Engineer: The target is a cold-shock domain protein from Kutzneria, possibly just one domain of it: MAEGTVTWWHGGKGYGFVCPDGGGPDLTVYFTQLRDGLTKLVQGDRVSYELVTTSKGPLVVNVRTAVDHERK

The starting design is an antibody Fv: VH: QVQLVESGGGVVQPGRSLRLSCAASGFTISTYFMHWVRQAPGKGLEWVAIIFNVGDDTYYADSVKGRFTISRDNSKNTLHLQMNSLRAEDTAIYYCARQILGISPYAKEYQTAVWGQGTTVTVSS VL: QSVLTQPPSVSEAPRQRVTISCSGSSSNIGSNIVNWYQQFPGKAPKLLIYYNNRRPSGVSDRFSGSKSGTSASLAISGLQSEDEAYYYCAALDSSKNRYVFGGGTKLTVL

Predicted structure:
């Protein structure tokens, strides 16, 4: 389970990018992986996601709204 | 140490082309969103272009769309701006920049914006 | 029409507080993150505030940012002569898929 911040969402194209909290390259997120009633993402949204290793590289799956850790 | 160094500026006549380069050190250019931003003499900042760190998506300001092309050469760790059909209005200092979107509340220093010192382009007859 | 509007200049006495406004629209500030940049003459811009109100390491807590609706504000308290610079707000404009800077505000410390 990883968390990140949405960097850009191509609403008309149904995909966008997430900046991982742990660093490294932004990850492509497709709308088909949005869960819990999400239909799009917005820049700055906090999300949780899972990475699945594939022969074509990491795949982002099961994207959900992240828990807000700063409310404490 | 993270650094960006621009080169390729100069004085050219309207209608000509220039190719700007930006050498990155201390990080791998392909892992970050990269930008060109310009500033005309005595004026404010104008964003020019972005190339994404995943895929080959690019976006341009309307003022340069169709004339300028942003690209990167991962083998040389460089960013480029091909500027065709130059106009007087393109006269500016051109900055190479990394990750100017500033979008993570948990950003590490290596994920925050870094700017070069700029290279000057003058378009005049 | 996606231009972020800033006052061209602001001025205030040393040790006082000043605010710099940034007015946009629903497609930019209203929907997206606001960043602020500081630029001294002849120098490259420097990130001052990111993600609406966060400070990078090394930026004084005298600088703070806020965002409400389609507007953002940079506040600078305890003004010092070294704060004289140009300040720019910036945000993504989602309707045009482009990043936009405000026109910039020259701060003068009286």
């Amino acid at each position: 389970m990883a968390e990140g911040t949405v960097t850009w969402w191509h609403g008309g194209k149904g995909y966008g990018f997430v900046c991982p909290d742990g660093g490294g390259p932004d990850l492509t997120v497709y709308f088909t992986q949005l869960r819990d009633g999400l239909t799009k993402l917005v820049q700055g949204d906090r999300v949780s996601y899972e990475l699945v290793t594939t022969s074509k590289g990491p795949l982002v799956v099961n994207v959900r709204t992240a828990v807000d850790h700063e409310r404490k | 140490q993270v650094q960006l160094v621009e080169s390729g500026g100069g004085v050219v006549q309207p209608g000509r082309s220039l190719r700007l380069s930006c050498a990155a050190s201390g990080f791998t250019i392909s892992t970050y969103f990269m930008h060109w931003v310009r500033q005309a003499p005595g004026k404010g900042l104008e964003w020019v272009a972005i190339i994404f760190n995943v895929g080959d998506d690019t976006y341009y300001a309307d003022s340069v769309k169709g004339r300028f092309t942003i690209s990167r050469d991962n083998s040389k760790n460089t960013l480029h701006l091909q500027m065709n059909s130059l106009r007087a209005e393109d006269t500016a200092i051109y900055y190479c920049a990394r990750q100017i979107l500033g979008i993570s509340p948990y950003a590490k220093e290596y994920q925050t914006a870094v700017w070069g010192q700029g290279t000057t382009v003058t378009v005049s007859s | 029409q996606s231009v972020l509007t800033q006052p061209p200049s602001v001025s205030e006495a040393p040790r006082q507080r000043v605010t710099i406004s940034c007015s946009g629209s629903s497609s930019n500030i209203g929907s997206n993150i606001v960043n602020w940049y500081q630029q001294f003459p002849g120098k490259a811009p420097k990130l001052l505030i990111y993600y609406n109100n966060r400070r990078p390491s090394g930026v004084s807590d005298r600088f703070s940012g806020s965002k409400s609706g389609t507007s953002a504000s940079l506040a600078i308290s305890g003004l010092q002569s070294e704060d004289e610079a140009y300040y720019y707000c910036a945000a993504l404009d989602s309707s045009k898929n482009r990043y936009v800077f405000g026109g910039g505000t020259k701060l003068t410390v009286l």

How does it sit?

Analyst: All structures and binding outcomes here are computed from modelled complexes, not measured. H: and L: mark the antibody's heavy and light chains, each numbered sequentially; unprefixed residues are the target's. CDR-H1 and CDR-H2 cover strand residues W8, H10, Y15 and F17 and loop residues P25 and D26. CDR-H3 reaches T5, R46 and the loop around D21, while the light chain meets W8, Q43 and G44.

Engineer: H:F52 in CDR-H2 rests against W8, H10 and F17. Tell me what H:F52L does to predicted affinity.

Analyst: It lowers it sharply, and the mutant has no reliable placement on the target. Leucine is hydrophobic too, but probably cannot replace a flat ring among these aromatics. The starting design remains the incumbent, our best so far.

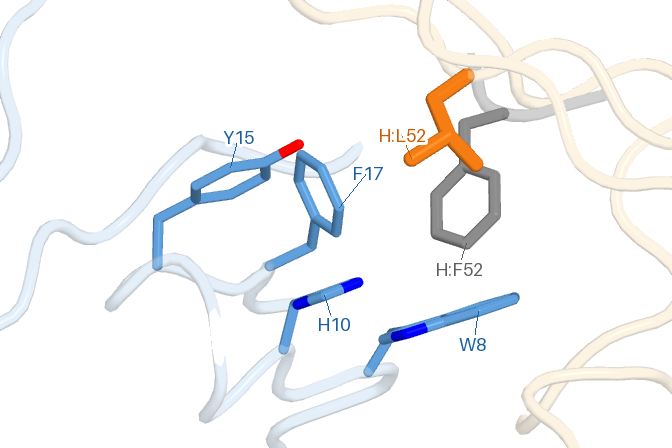
H:F52L near W8, H10, Y15 and F17, with the old side chain gray, the new one orange and target residues blue. The close-ups each come from a single predicted structure, whose polar contacts are dashed; a bond that most other predictions lack is treated as absent in the text.

Engineer: H:N53 grazes P25 and D26, H:Y110 hydrogen-bonds to the G22 backbone and touches G23, and L:L92 contacts W8 and Q43. What happens with H:N53D, H:Y110L and L:L92K together?

Analyst: Predicted binding decreases greatly, and the docking becomes uncertain. An acid beside D26, a lost hydroxyl and a charge replacing leucine at W8 could each hurt, but their effects are inseparable here.

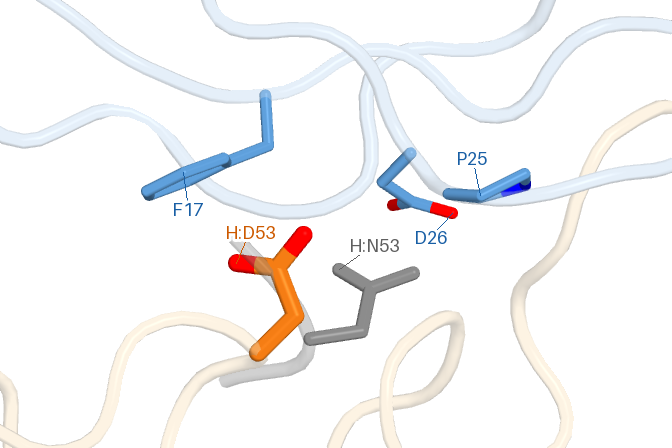
H:N53D laid onto the earlier pose, with F17, P25 and D26.

Engineer: L:N97 in CDR-L3 only brushes W8. Would L:N97I tighten or loosen the grip?

Analyst: Loosen it, the prediction says, with no dependable pose. So faint a contact hardly explains that; perhaps the loop's shape suits asparagine better than a branched, nonpolar residue.

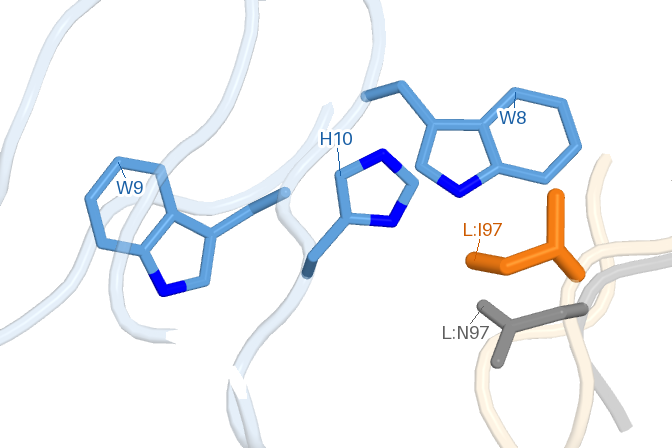
L:N97I laid onto the earlier pose, with W8, W9 and H10.

Engineer: H:Y59 in CDR-H2 lies against W8 and H10 and hydrogen-bonds to H10. Is H:Y59R stronger or weaker?

Analyst: Much weaker in the model, which finds no convincing orientation. Arginine can donate hydrogen bonds, but likely misses the packing that tyrosine's rigid ring supplies.

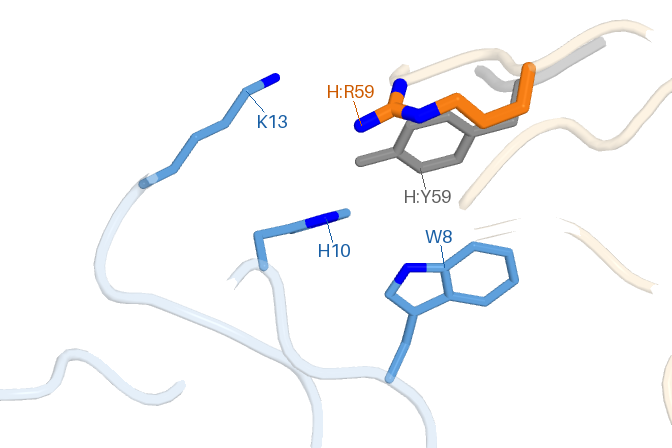
H:Y59R laid onto the earlier pose, with W8, H10 and K13.

Engineer: L:Y51 in CDR-L2 leans on G44 and hydrogen-bonds to its backbone. Report the expected outcome of L:Y51D.

Analyst: Likely badly impaired, with the complex poorly defined. Glycine leaves backbone exposed for a ring to cover, and aspartate is probably too short to preserve either interaction.

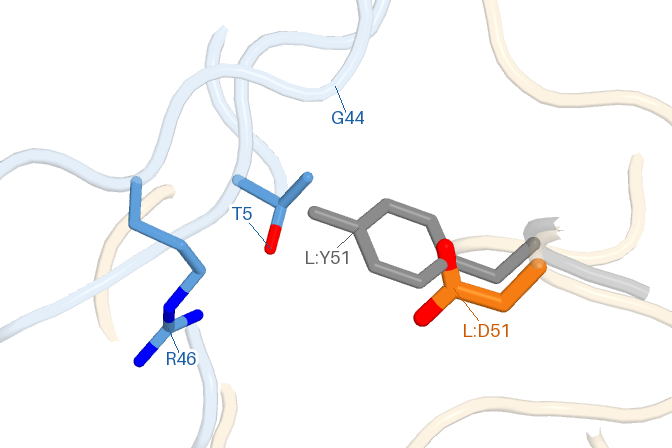
L:Y51D laid onto the earlier pose, with T5, G44 and R46.

Engineer: H:G55 in CDR-H2 has no lasting target contact. What does H:G55P do to affinity?

Analyst: It raises predicted affinity substantially, and this mutant becomes the incumbent. The proline meets Y15, while neighbouring H:V54 trades its F17 contact for a backbone hydrogen bond to T28. Proline restricts backbone motion, so it may hold the loop in a shape that fits this strand.

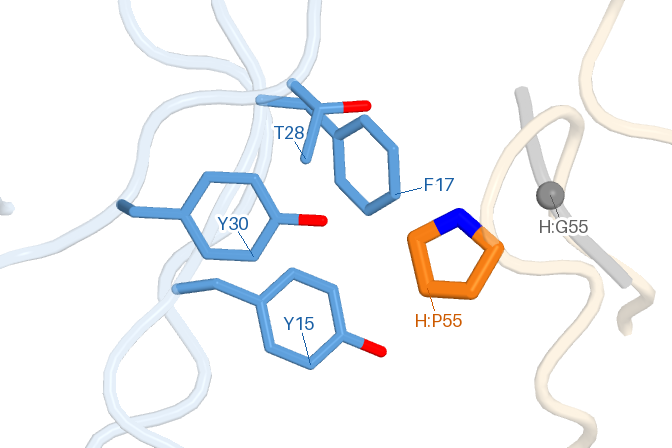
H:G55P with Y15, F17, T28 and Y30.

Engineer: L:N32 in CDR-L1 sits against Q43. Suppose it becomes L:N32H. What happens to binding?

Analyst: Predicted binding stays about level, so the incumbent stands. Histidine keeps the contact and adds a hydrogen bond to the Q43 backbone, with some repacking elsewhere, including around T5 and R46. The new bond may merely replace one to water.

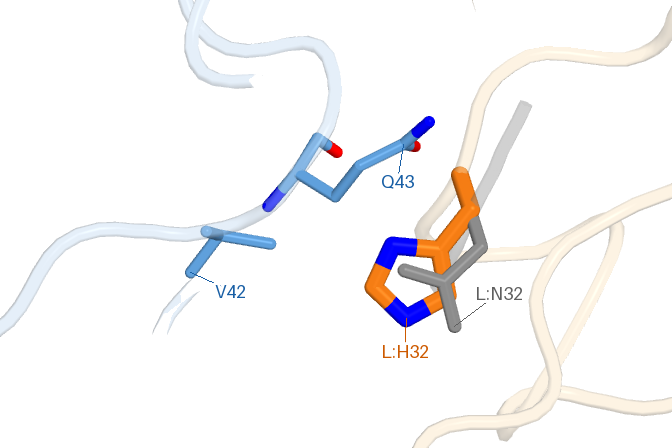
L:N32H with V42 and Q43.

Engineer: In the incumbent, H:N53 hydrogen-bonds to the D26 backbone, H:Y59 engages W8 and H10, and H:L101 in CDR-H3 touches W8. Would H:N53L, H:Y59D and H:L101T together tighten or loosen the grip?

Analyst: Loosen it considerably, as modelled. H:L53 settles against F17 and D26 without the hydrogen bond, while H:D59 and H:T101 lose steady contact. The H:V54 bond to T28 and the H:P55 contact with Y15 also go. Uncovering W8 is a plausible cause, though no substitution is isolated.

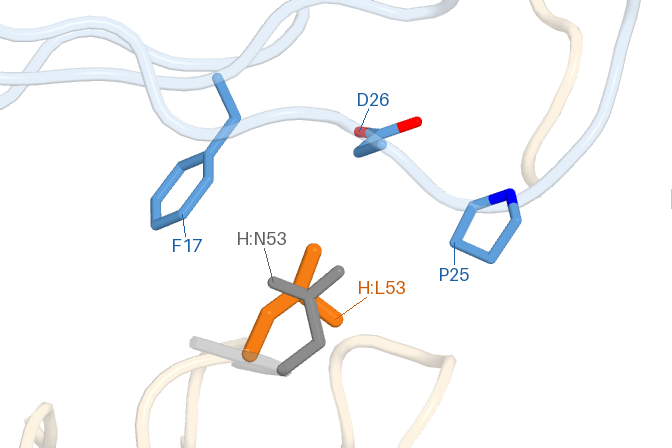
H:N53L with F17, P25 and D26.

Engineer: H:T31 contacts P25, H:I50 contacts W8, and H:Y106 lies against D21 and R46. With H:T31N, H:I50P and H:Y106I, is binding stronger or weaker?

Analyst: Far weaker by prediction, without a trustworthy pose. Proline could distort the strand leading into CDR-H2, and isoleucine lacks a ring to lay against R46, but the blame cannot be apportioned.

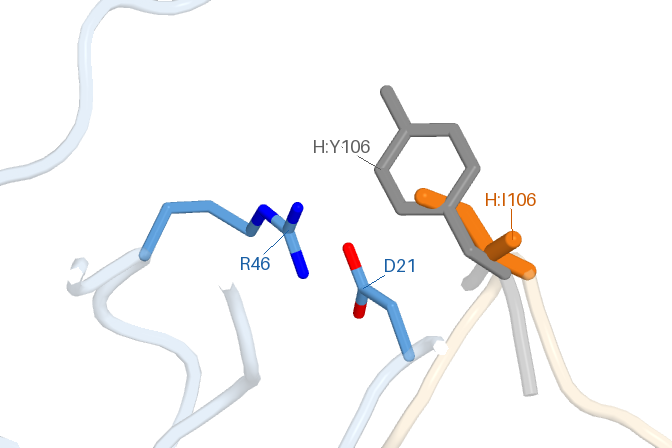
H:Y106I with D21 and R46.

Engineer: H:F33 in CDR-H1 nestles against F17 and D26. What is the expected outcome of H:F33W?

Analyst: Likely heavily impaired. Tryptophan keeps those partners and also reaches T7 and W8, so extra contact is no guarantee of a better fit. The larger ring may crowd a space suited to phenylalanine.

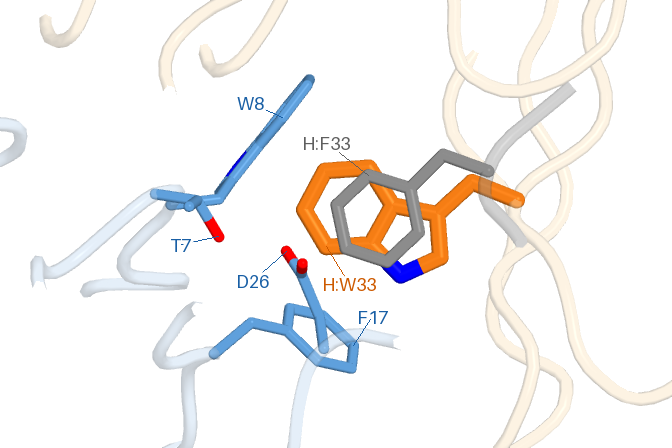
H:F33W with T7, W8, F17 and D26.

Engineer: H:Q99 in CDR-H3 hydrogen-bonds to D26. Tell me what H:Q99E does to affinity.

Analyst: It lowers it, according to the model. Glutamate has nearly the same shape, but replaces a hydrogen-bond donor with a negative charge close to D26. In this arrangement, the acids probably repel.

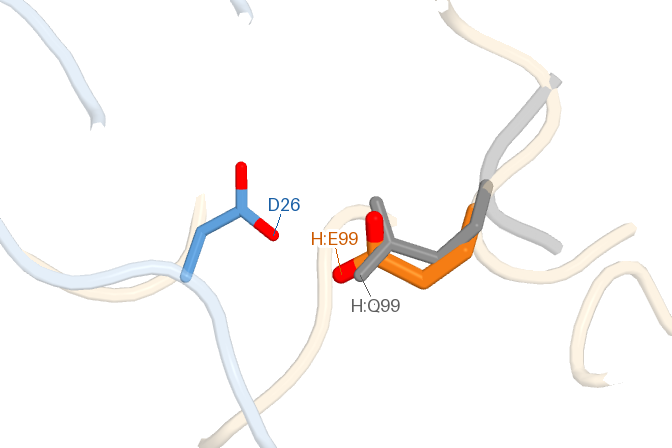
H:Q99E with D26.

Engineer: L:R98 in CDR-L3 makes only glancing contact with W8. What happens with L:R98P?

Analyst: Predicted binding drops steeply, and no clear docking emerges. The contact is too marginal to account for that. Proline may bend the loop that presents L:L92 to W8 and Q43.

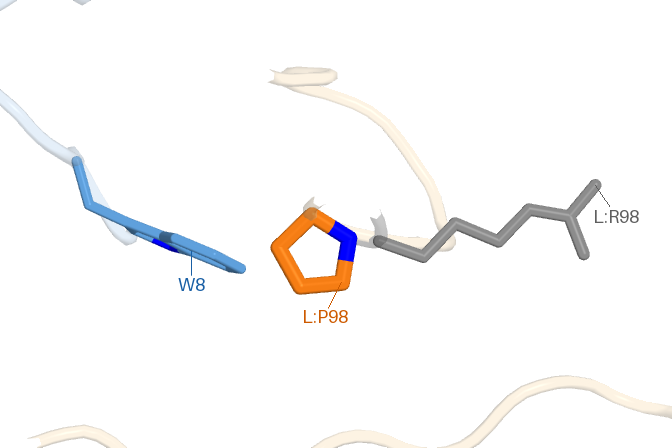
L:R98P laid onto the earlier pose, with W8.

Engineer: H:P55 rests on Y15. Would H:P55V tighten or loosen the grip?

Analyst: It is expected to loosen it. Valine still touches Y15, but the H:V54 backbone bond to T28 disappears. That suggests proline contributes through loop shape, beyond simply offering a nonpolar surface.

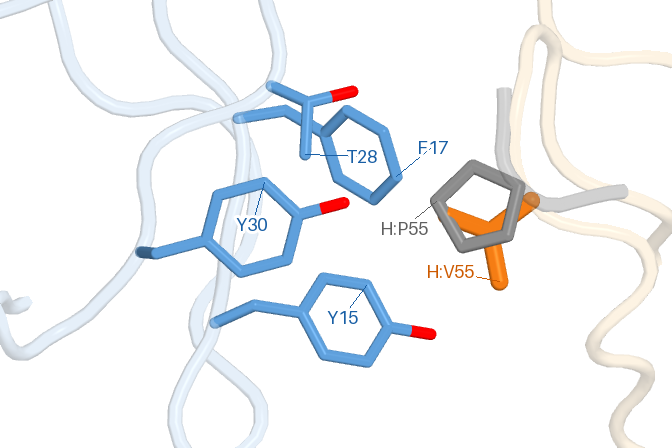
H:P55V with Y15, F17, T28 and Y30.

Engineer: H:A107 in CDR-H3 skims C19, P20 and D21. Is H:A107P stronger or weaker?

Analyst: Neither; the prediction is about equal, and the incumbent stays. Proline has no steady target contact. H:S104 leaves C19 while H:K108 picks up G22 and G23, so this stretch seems able to rearrange at little cost.

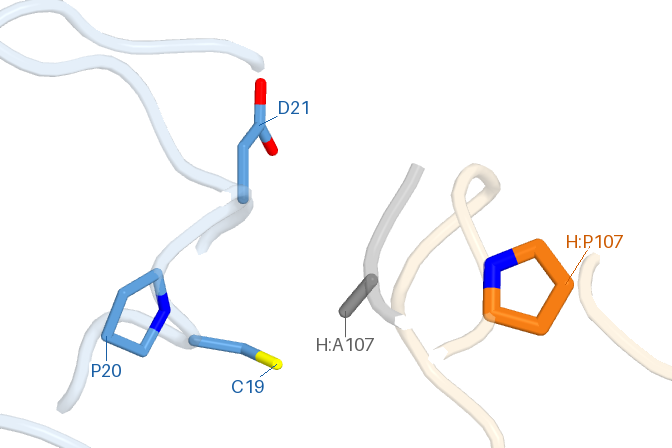
H:A107P with C19, P20 and D21.

Engineer: H:P55 touches Y15, H:Q99 bonds to D26, and H:E109 in CDR-H3 hydrogen-bonds to the G24 backbone. Report the expected outcome of H:P55G, H:Q99E and H:E109K together.

Analyst: Likely comparable, so none is carried forward. H:G55 and H:E99 make no steady contact, and H:K109 keeps the G24 bond. H:V54 returns from T28 to F17, H:Y59 gains a bond to Y15, and H:D57 loses a salt bridge with K13.

Glycine at H:55 and glutamate at H:99 each fare worse individually, so something appears to compensate. Glutamate no longer sits against D26, and lysine may suit the acidic loop, but the contacts do not settle it.

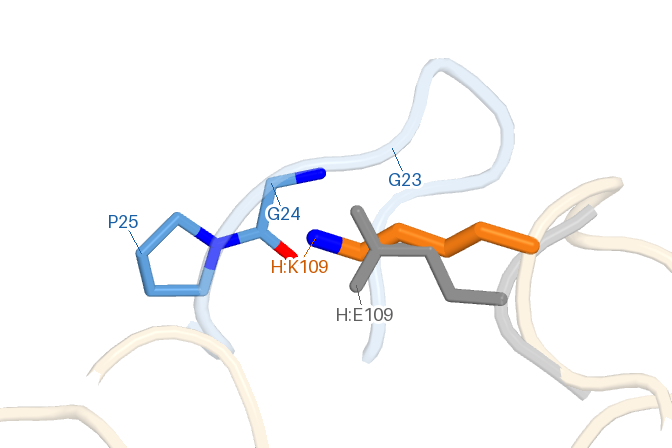
H:E109K with G23, G24 and P25.

Engineer: H:A113 in CDR-H3 has no persistent target contact. What does H:A113E do to affinity?

Analyst: It raises predicted affinity, giving a new incumbent that also retains H:P55. Glutamate makes no steady contact either, and H:I50 loses its contact with W8. The contacts don't explain the gain; an indirect effect at the base of CDR-H3 is possible.

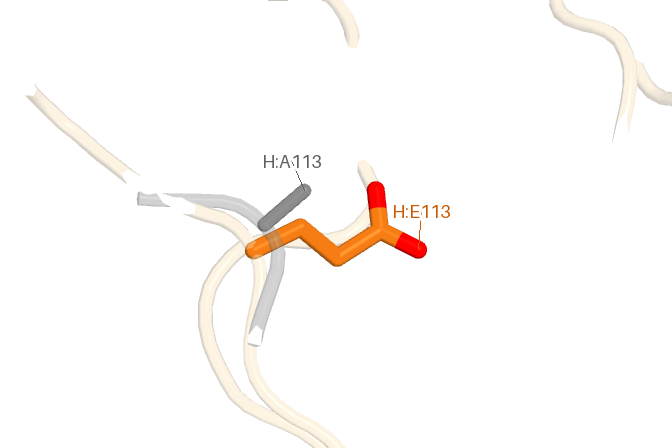
H:A113E, with no target residue close enough to be drawn.

Engineer: In this incumbent, H:D57 in CDR-H2 hydrogen-bonds to Y15, while H:Y110 and H:T112 in CDR-H3 have no steady target contact. What happens with H:D57Y, H:Y110P and H:T112K?

Analyst: Predicted binding increases, and all three are kept. H:Y57 lies against Y15, H:K112 forms a salt bridge with D26, and H:P110 stays off the target. H:P55 shifts from Y15 to T28. Ring packing and charge pairing are both plausible contributors, but no substitution can be credited alone.

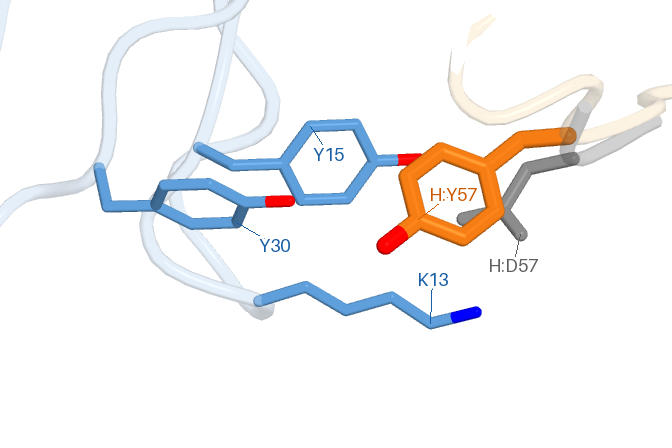
H:D57Y with K13, Y15 and Y30.

Engineer: Which design is best overall?

Analyst: That one, carrying H:G55P, H:D57Y, H:Y110P, H:T112K and H:A113E with an unchanged light chain. It is predicted to bind far better than the start, with a confidently modelled interface. Its sequence is: VH: QVQLVESGGGVVQPGRSLRLSCAASGFTISTYFMHWVRQAPGKGLEWVAIIFNVPDYTYYADSVKGRFTISRDNSKNTLHLQMNSLRAEDTAIYYCARQILGISPYAKEPQKEVWGQGTTVTVSS VL: QSVLTQPPSVSEAPRQRVTISCSGSSSNIGSNIVNWYQQFPGKAPKLLIYYNNRRPSGVSDRFSGSKSGTSASLAISGLQSEDEAYYYCAALDSSKNRYVFGGGTKLTVL

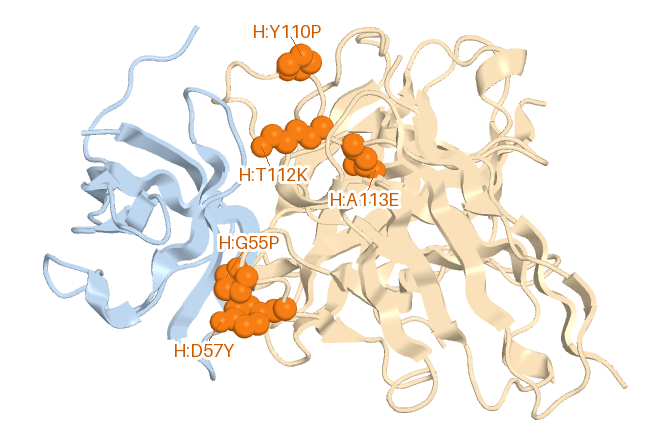
The whole final complex, with the target pale blue, the binder pale orange and side chains that differ from the start as orange spheres.

Engineer: What does this target want from a binder?

Analyst: The predictions favor well-fitted rings over its aromatic patch of W8, H10, Y15 and F17: phenylalanine at H:33 and H:52, and tyrosine at H:59. H:Y57 on Y15 and the leucines H:L101 and L:L92 on W8 complete that cover, though their separate contributions are untested. Proline at H:55 is favored, apparently because it positions the H:V54 backbone against T28.

Around D26, the best model places hydrogen-bond donors and a positive charge: H:N53, H:Q99 and H:K112. Across the interface, G44 favors tyrosine at L:51, while Q43 accepts asparagine or histidine at L:32. Glutamate at H:113 is favored for reasons that remain unclear.

The predictions argue against replacing the key rings with aliphatic or charged side chains, enlarging H:F33, or holding an acid close to D26. They also discourage isoleucine at L:97 and proline at L:98, where the original residues seem to matter despite scarcely touching the target.